# A minibinder against the helices and tail of DCR71_04305

How can a small protein cover exposed nonpolar side chains while accommodating the charges scattered among them? That was the problem posed by the nucleoid-associated protein DCR71_04305 from Chloroflexota, where the site mixed methionines and leucines with lysines, acids and amides along helices and a C-terminal loop.

The target sequence was: MDLNMMKQAMQLKSNLEKAQKELEKMKVEAESGNGAVKVTANGKQKILSIKIAPEAVETGKAADLEKLVFKAVTGALDKSKELADEKLKKLTGGMKIPGLTD

The starting 80-residue minibinder was: SKEEELEKKKKDLKAFLNLVMDIFKEFDKMTVKDVPAFLVNVFHQNYKDKSLKKIIKLVNKGFEKGDTLDVEEFAKAFLQ

The two are predicted to dock like this:
Amino acid sequence: MDLNMMKQAMQLKSNLEKAQKELEKMKVEAESGNGAVKVTANGKQKILSIKIAPEAVETGKAADLEKLVFKAVTGALDKSKELADEKLKKLTGGMKIPGLTD
Amino acid sequence: SKEEELEKKKKDLKAFLNLVMDIFKEFDKMTVKDVPAFLVNVFHQNYKDKSLKKIIKLVNKGFEKGDTLDVEEFAKAFLQ
């Protein structure tokens, strides 16, 4: 049994477990309408909060508010995905390998 | 004997590959696309007699059918 390779596999497992826990605790935020809608998500693409400024409700049309919410939610989920992708990429060697297919 | 040593190396490589595949499956599909890159890096560090280009070619062949690896076929080809 190649002890070094088995150690690398077990370290990968440990690092993946730690990364998942860290991603759950990390937060990203996106906004739309100059802060009229603010959405917070964690690093596992879970929406944690949606905050809408009272002015956006009182003076806006429903369709305009829906666009702002959609933009802020999509933005937060995109940032969450980028955060997770970046963190997991570091665990597998951290480099693109030319000529390697997905 | 040389045949016994090769068979032991093949058995050890299969055990390693099965462990790696099990680890990545445990963490859902978010990590499975990283298996080829992990294997290339580990093999490059541990098999100094193989060039990086050869390791990449073997790993590409192993994953040509998607996210799965035929561990038996791969180990046989890798150690030939």
């Amino acid at each position: 049994m190649d002890l070094n390779m088995m150690k690398q596999a077990m370290q990968l497992k440990s690092n993946l477990e730690k990364a998942q826990k860290e991603l759950e605790k990390m937060k990203v935020e996106a906004e739309s309408g100059n802060g009229a809608v603010k959405v917070t998500a964690n690093g596992k693409q879970k929406i944690l909060s949606i905050k809408i400024a009272p002015e956006a409700v009182e003076t806006g049309k429903a369709a305009d508010l829906e666009k702002l919410v959609f933009k802020a939610v999509t933005g937060a989920l995109d940032k969450s995905k980028e955060l997770a992708d970046e963190k997991l990429k570091k665990l597998t060697g951290g480099m693109k390998i030319p000529g390697l297919t997905d | 004997s040389k045949e016994e040593e090769l068979e032991k190396k093949k058995k050890d490589l299969k055990a390693f590959l099965n462990l790696v595949m099990d680890i990545f499956k445990e963490f859902d599909k978010m990590t499975v696309k990283d298996v080829p890159a992990f294997l290339v890096n580990v093999f490059h560090q541990n098999y100094k007699d193989k060039s990086l280009k050869k390791i990449i070619k073997l790993v590409n062949k192993g994953f040509e059918k998607g996210d799965t690896l035929d561990v038996e076929e791969f180990a046989k080809a890798f150690l030939q």

All structures here were computed, so every effect on binding is a prediction rather than a measurement. Each mutant was made from, and compared with, the best design at that point, the baseline.

## Helix 2 and the preceding loop

The first mutant combined K8G, N41G and F43S. The binder's Phe43 had rested on target Met5, while its Lys8 grazed target Met1 and its Asn41 grazed target Thr92, Gly93 and Ile97. On this prediction, the mutations would make binding far weaker. No reliable pose emerged. Losing the ring and placing glycines in helices could both have hurt, but their effects could not be separated.

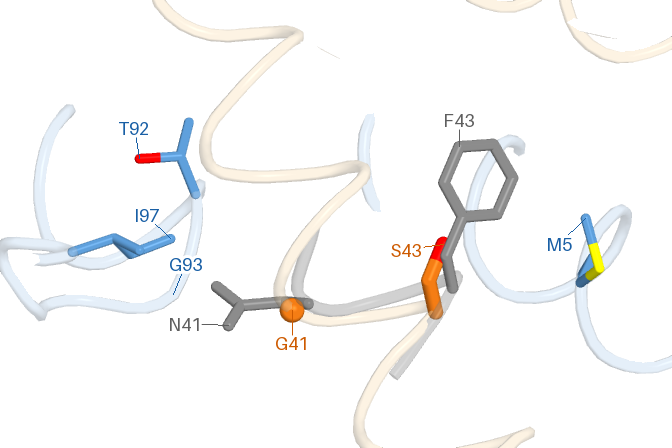
N41G and F43S overlaid on the baseline pose, with old side chains gray, new ones orange, and target Met5, Thr92, Gly93 and Ile97 blue. In every panel, a dashed line is a polar contact in that particular model; only those that persist from model to model count as bonds in the text.

Next, D34F was examined, replacing a helix 2 aspartate that lay against target Thr92. Predicted binding was essentially unaffected. The ring reached target Leu88 and Lys89 as well, but the binder's Val40 and Val59 came away from target Leu100, so gains and losses may have cancelled.

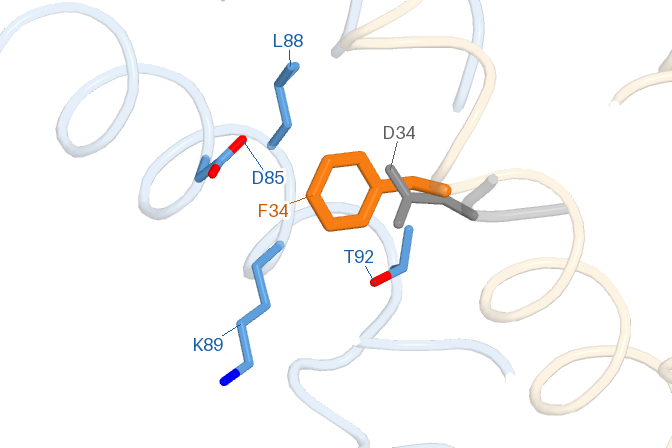
D34F beside target Asp85, Leu88, Lys89 and Thr92.

F27Y added a hydroxyl to a loop ring that covered target Leu16, Glu17 and Gln20. Applied to the baseline, it was binding-neutral in the model. Tyrosine kept that packing and hydrogen-bonded to Glu17, perhaps earning little more than it paid to displace water.

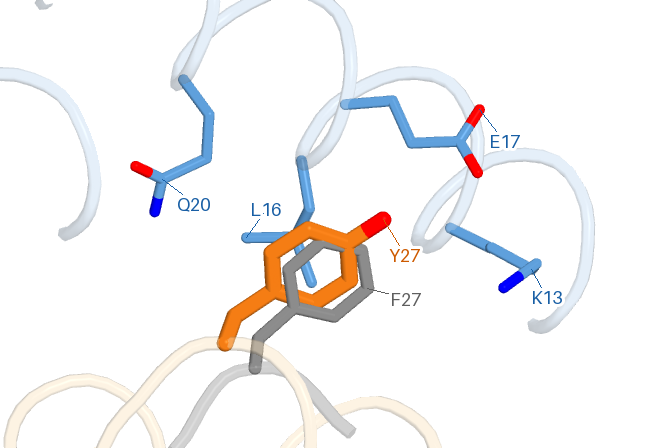
F27Y with target Lys13, Leu16, Glu17 and Gln20.

Q45L replaced a helix 2 amide that hydrogen-bonded to target Gln8. Computed binding went down sharply, and the binder could no longer be placed with confidence. Leucine cannot make that bond, which suggested that the amide pairing helped to position the helix.

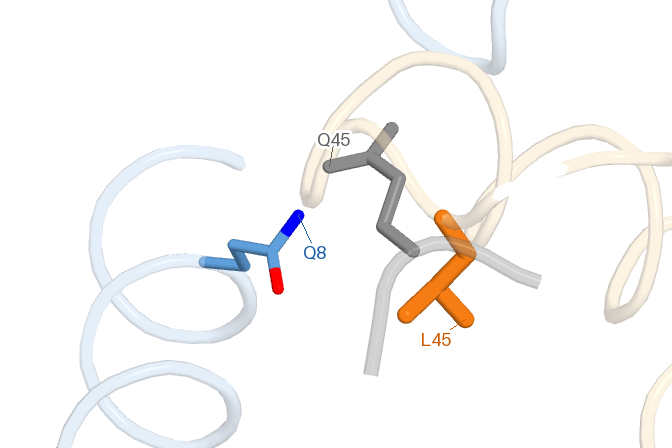
Q45L overlaid on the baseline pose, next to target Gln8.

## The loop and its flanking helices

L19Y, K29I and P36K came together. The binder's Leu19, in helix 1, had lain on target Met6, Ala9 and Met10. Its loop residue Lys29 had no consistent partner, and its Pro36, in helix 2, touched target Leu100. The modelled interaction gained strength, and this mutant became the baseline.

The new Tyr19 kept the same partners, while Ile29 settled against target Leu16, Gln20, Leu23, Lys44 and Leu88. Binder Lys36 stayed on target Leu100 and added hydrogen bonding to Thr101. Salt bridges also formed from binder Asp28 to target Lys44 and from binder Lys33 to target Asp102. The isoleucine's nonpolar packing was an attractive explanation, but no mutation was tested alone.

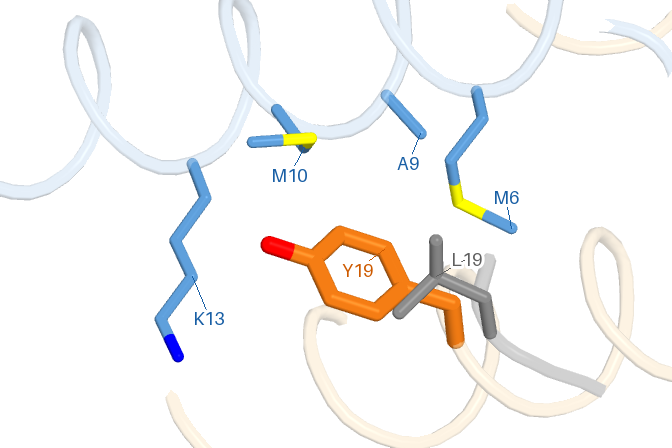
L19Y among target Met6, Ala9, Met10 and Lys13.

Y19L, M30Q and A37S then changed the tyrosine over target Met6, Ala9 and Met10, a loop methionine on target Leu16, and a helix 2 alanine skimming target Thr92, Ile97 and Leu100. The set was expected to weaken binding. Leucine retained the tyrosine's partners and serine remained marginal, but glutamine found no lasting contact, and the salt bridge to target Lys44 disappeared. A loosened loop was thus as plausible a cause as the missing ring.

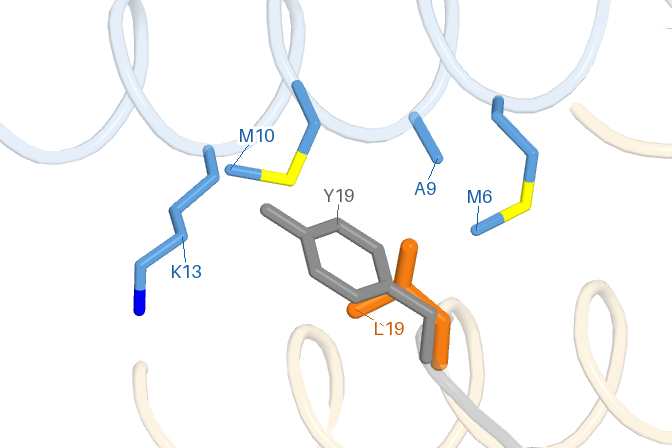
Y19L facing target Met6, Ala9, Met10 and Lys13.

D34H revisited the helix 2 aspartate, which now leaned on target Leu88. On this prediction, it would make binding stronger, and it was carried forward. Histidine kept that contact, and both packed against and hydrogen-bonded to target Asp85. Offering that acid a polar partner probably mattered, since phenylalanine had also removed the binder's charge without benefit, albeit on an earlier baseline.

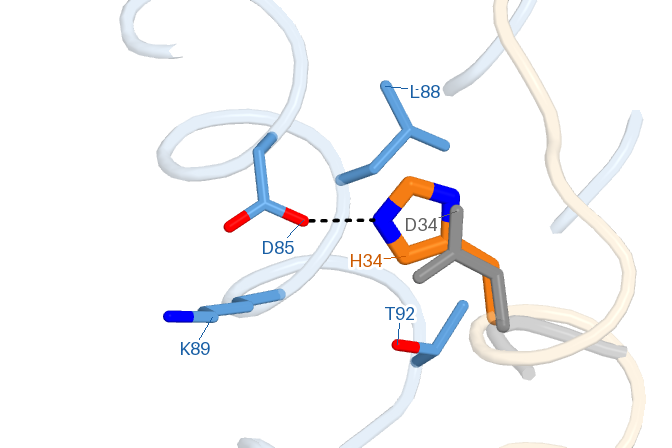
D34H beside target Asp85, Leu88, Lys89 and Thr92.

E26D shortened a helix 1 glutamate that formed a salt bridge with target Lys13 but also sat near target Glu17. Modelled binding was about the same. Aspartate made no persistent contact, so an attraction and a repulsion may have vanished together.

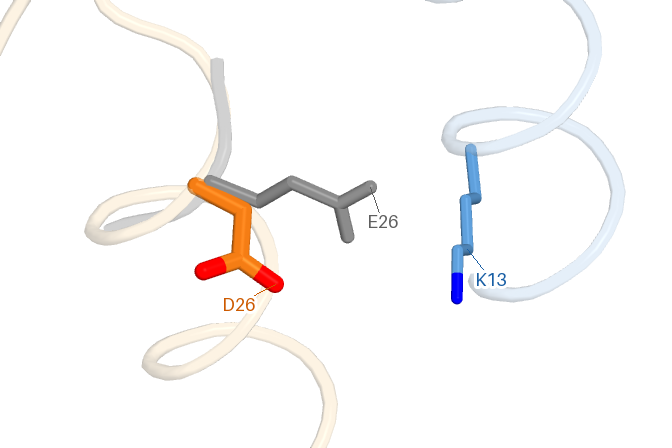
E26D near target Lys13.

M30K, H34L and A37I followed. The binder's His34 had engaged target Asp85 and Leu88, whereas its Met30 now only brushed target Leu12, Leu16, Leu88 and Thr92, and its Ala37 skimmed Thr92 and the target's tail. Together they strongly disfavored predicted binding. Lysine found no stable partner, leucine held only target Leu88, and isoleucine pressed on target Thr92 and Ile97. The lost hydrogen bond, a charge near leucines, or crowding could each have contributed.

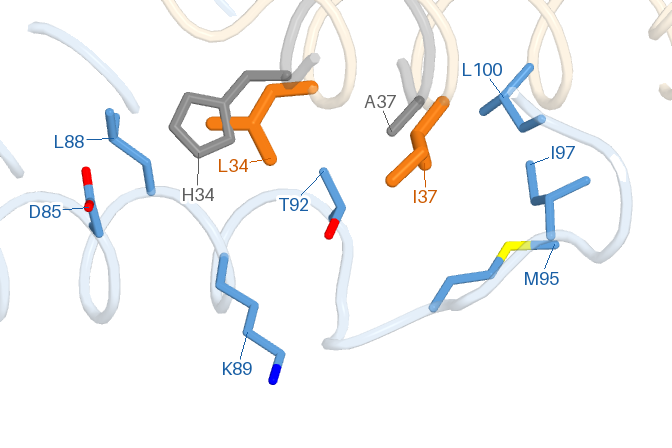
A37I and H34L with target Asp85, Leu88, Lys89, Thr92, Met95, Ile97 and Leu100.

## Along the target's N-terminal helix

Y47Q exchanged a binder loop ring that lay on target Met1 and Met5. Computed binding stayed put. Glutamine only just reached Met1, implying that this packing was dispensable, perhaps because other binder residues still covered Met5.

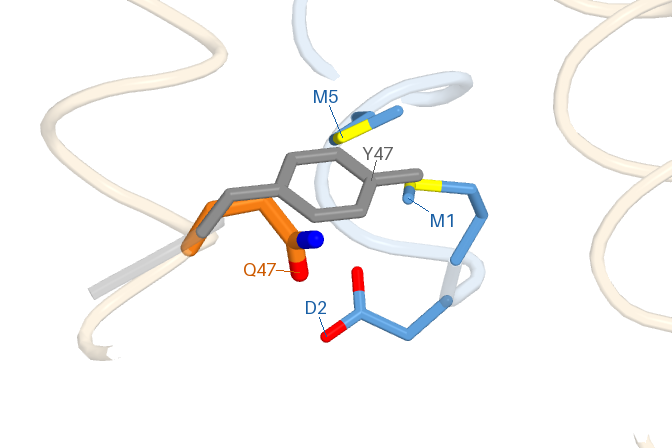
Y47Q near target Met1, Asp2 and Met5.

L13M, F38P and I56W altered each binder helix. The leucine had grazed target Met5, the phenylalanine had nestled among target Gln8, Ala9, Leu12 and Thr92, and the isoleucine had met target Ile97. The predicted interaction lost much of its strength. Methionine made no firm contact, proline retained only Leu12, and tryptophan stayed on Ile97. Proline, which removes the ring and can distort a helix, was the likeliest cause, though an unproven one.

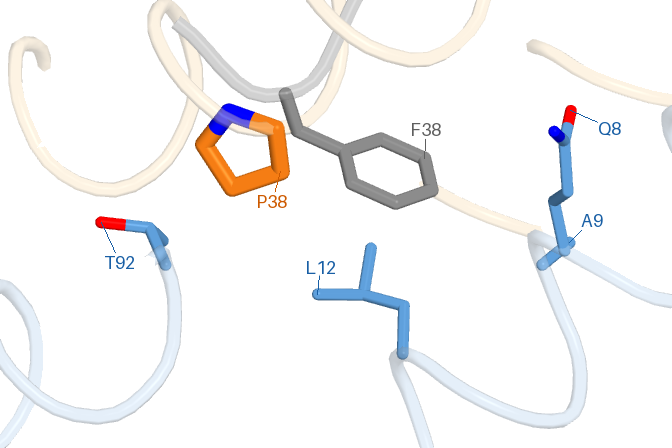
F38P among target Gln8, Ala9, Leu12 and Thr92.

F16W, I29Y and F38Y each enlarged a contact residue. Binder Phe16 had covered target Met5, Met6 and Ala9; binder Ile29 had met target Gln20, Leu23, Lys44 and Leu88; and binder Phe38 sat as just described. The combination was expected to weaken binding. Each new side chain hydrogen-bonded to the target backbone, and Tyr29 preserved the isoleucine's packing. However, the binder's Trp16 traded target Met6 and Ala9 for Met1, and its Tyr38 no longer packed against target Gln8 or Ala9. The new bonds apparently did not repay a poorer fit.

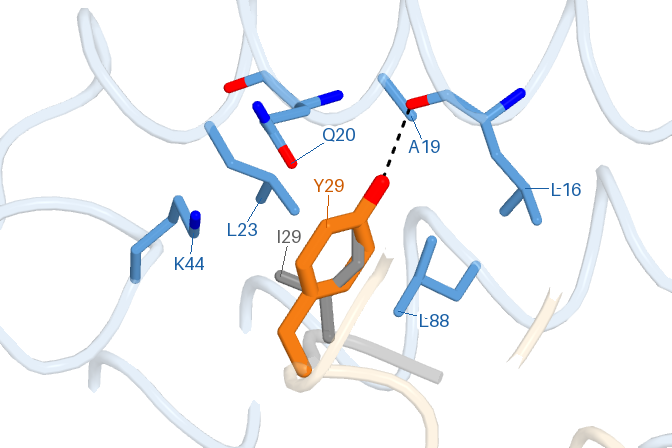
I29Y with target Leu16, Ala19, Gln20, Leu23, Lys44 and Leu88.

D12N neutralized a helix 1 aspartate lying against the like-charged target Asp2. On this prediction, binding would be no different. Asparagine scarcely reached Asp2, and any repulsion so near the chain end had probably cost little.

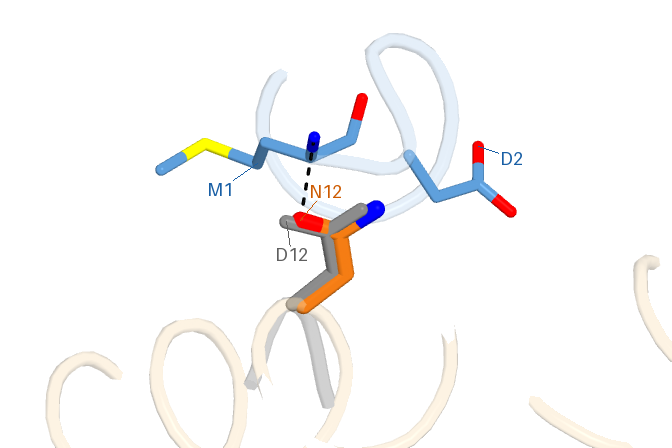
D12N beside target Met1 and Asp2.

K9M, F16D and K33N were examined together. The binder's Lys9 had no regular partner, its Phe16 covered target Met5, Met6 and Ala9, and its Lys33 now only brushed target Leu100 and Asp102. Modelled binding was greatly diminished. Methionine stayed unengaged and asparagine bonded to the backbone of target Asp102, while aspartate merely grazed target Met1 and Met6. Putting a small acid over a nonpolar patch seemed the main liability, although it was not isolated.

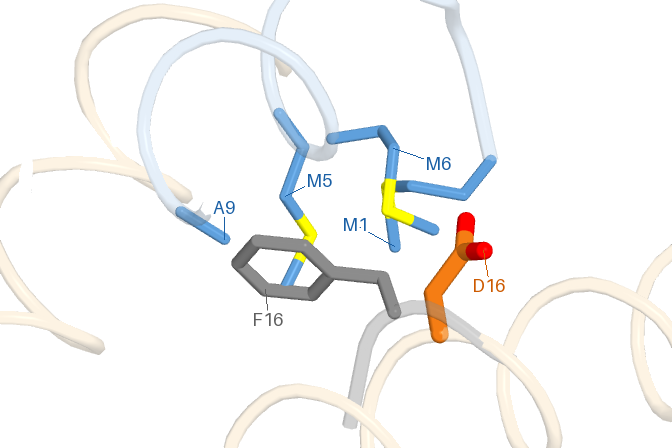
F16D facing target Met1, Met5, Met6 and Ala9.

The next mutant carried L13V, F27R and F38L. Binder Leu13 had skimmed target Met5, binder Phe27 had spanned target Lys13, Leu16, Glu17 and Gln20, and binder Phe38 had linked target Gln8, Ala9 and Leu12 with Thr92. The set heavily disfavored computed binding. Valine remained marginal, arginine gave up the ring's packing for a salt bridge to Glu17, and leucine kept only Leu12 and Thr92. An ion pair was presumably poor compensation for so much aromatic surface.

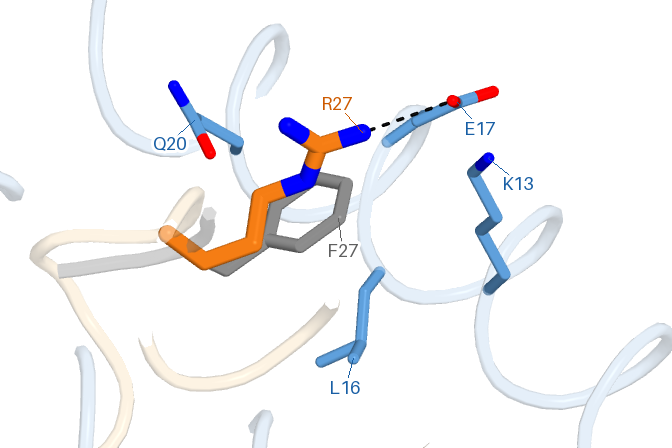
F27R with target Lys13, Leu16, Glu17 and Gln20.

M30I replaced the loop methionine hovering near target Leu12, Leu16, Leu88 and Thr92. Predicted binding stayed about level. Isoleucine packed against Leu88, and binder His34 reached target Thr92; the contacts did not explain why this brought no gain.

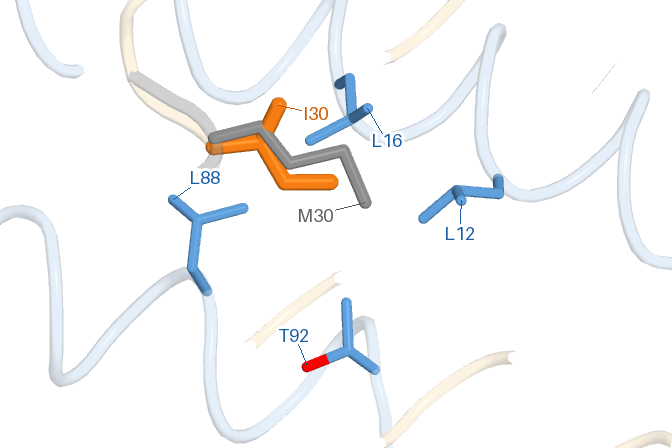
M30I among target Leu12, Leu16, Leu88 and Thr92.

## The interface as a whole

The best design carried L19Y, K29I, D34H and P36K. It was predicted to bind far better than the start, with a confidently modelled interface.

Its sequence was: SKEEELEKKKKDLKAFLNYVMDIFKEFDIMTVKHVKAFLVNVFHQNYKDKSLKKIIKLVNKGFEKGDTLDVEEFAKAFLQ

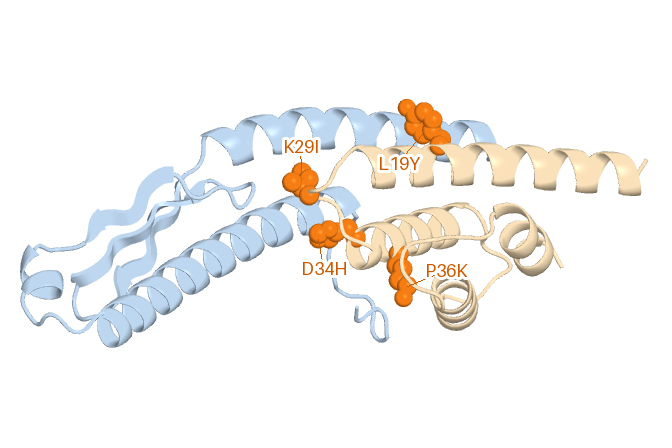
The final complex, with the target pale blue, the binder pale orange, and the side chains changed by L19Y, K29I, D34H and P36K as orange spheres.

The predictions favored a binder that covered the target's N-terminal helix with Phe16, Tyr19, Ile23, Phe27, Phe38 and Phe43, and set a nonpolar Ile29 against target Leu23 and Leu88. Much of that evidence came from combined mutations, and binder Ile23 was never varied. Single mutants supported specific polar partners: binder Gln45 for target Gln8, and binder His34 for target Asp85. The binder's Lys36, Val40, Ile56 and Asn60 lined the target's tail, while its positions 12, 26 and 47 tolerated polar replacements.

Mutants fared worse in the models when they swapped contact rings for small or charged residues, enlarged several fitted side chains at once, or introduced glycine or proline into helices. Extra contacts alone guaranteed nothing. The predictions favored close nonpolar packing, with hydrogen-bonding side chains opposite the target's Gln8 and Asp85.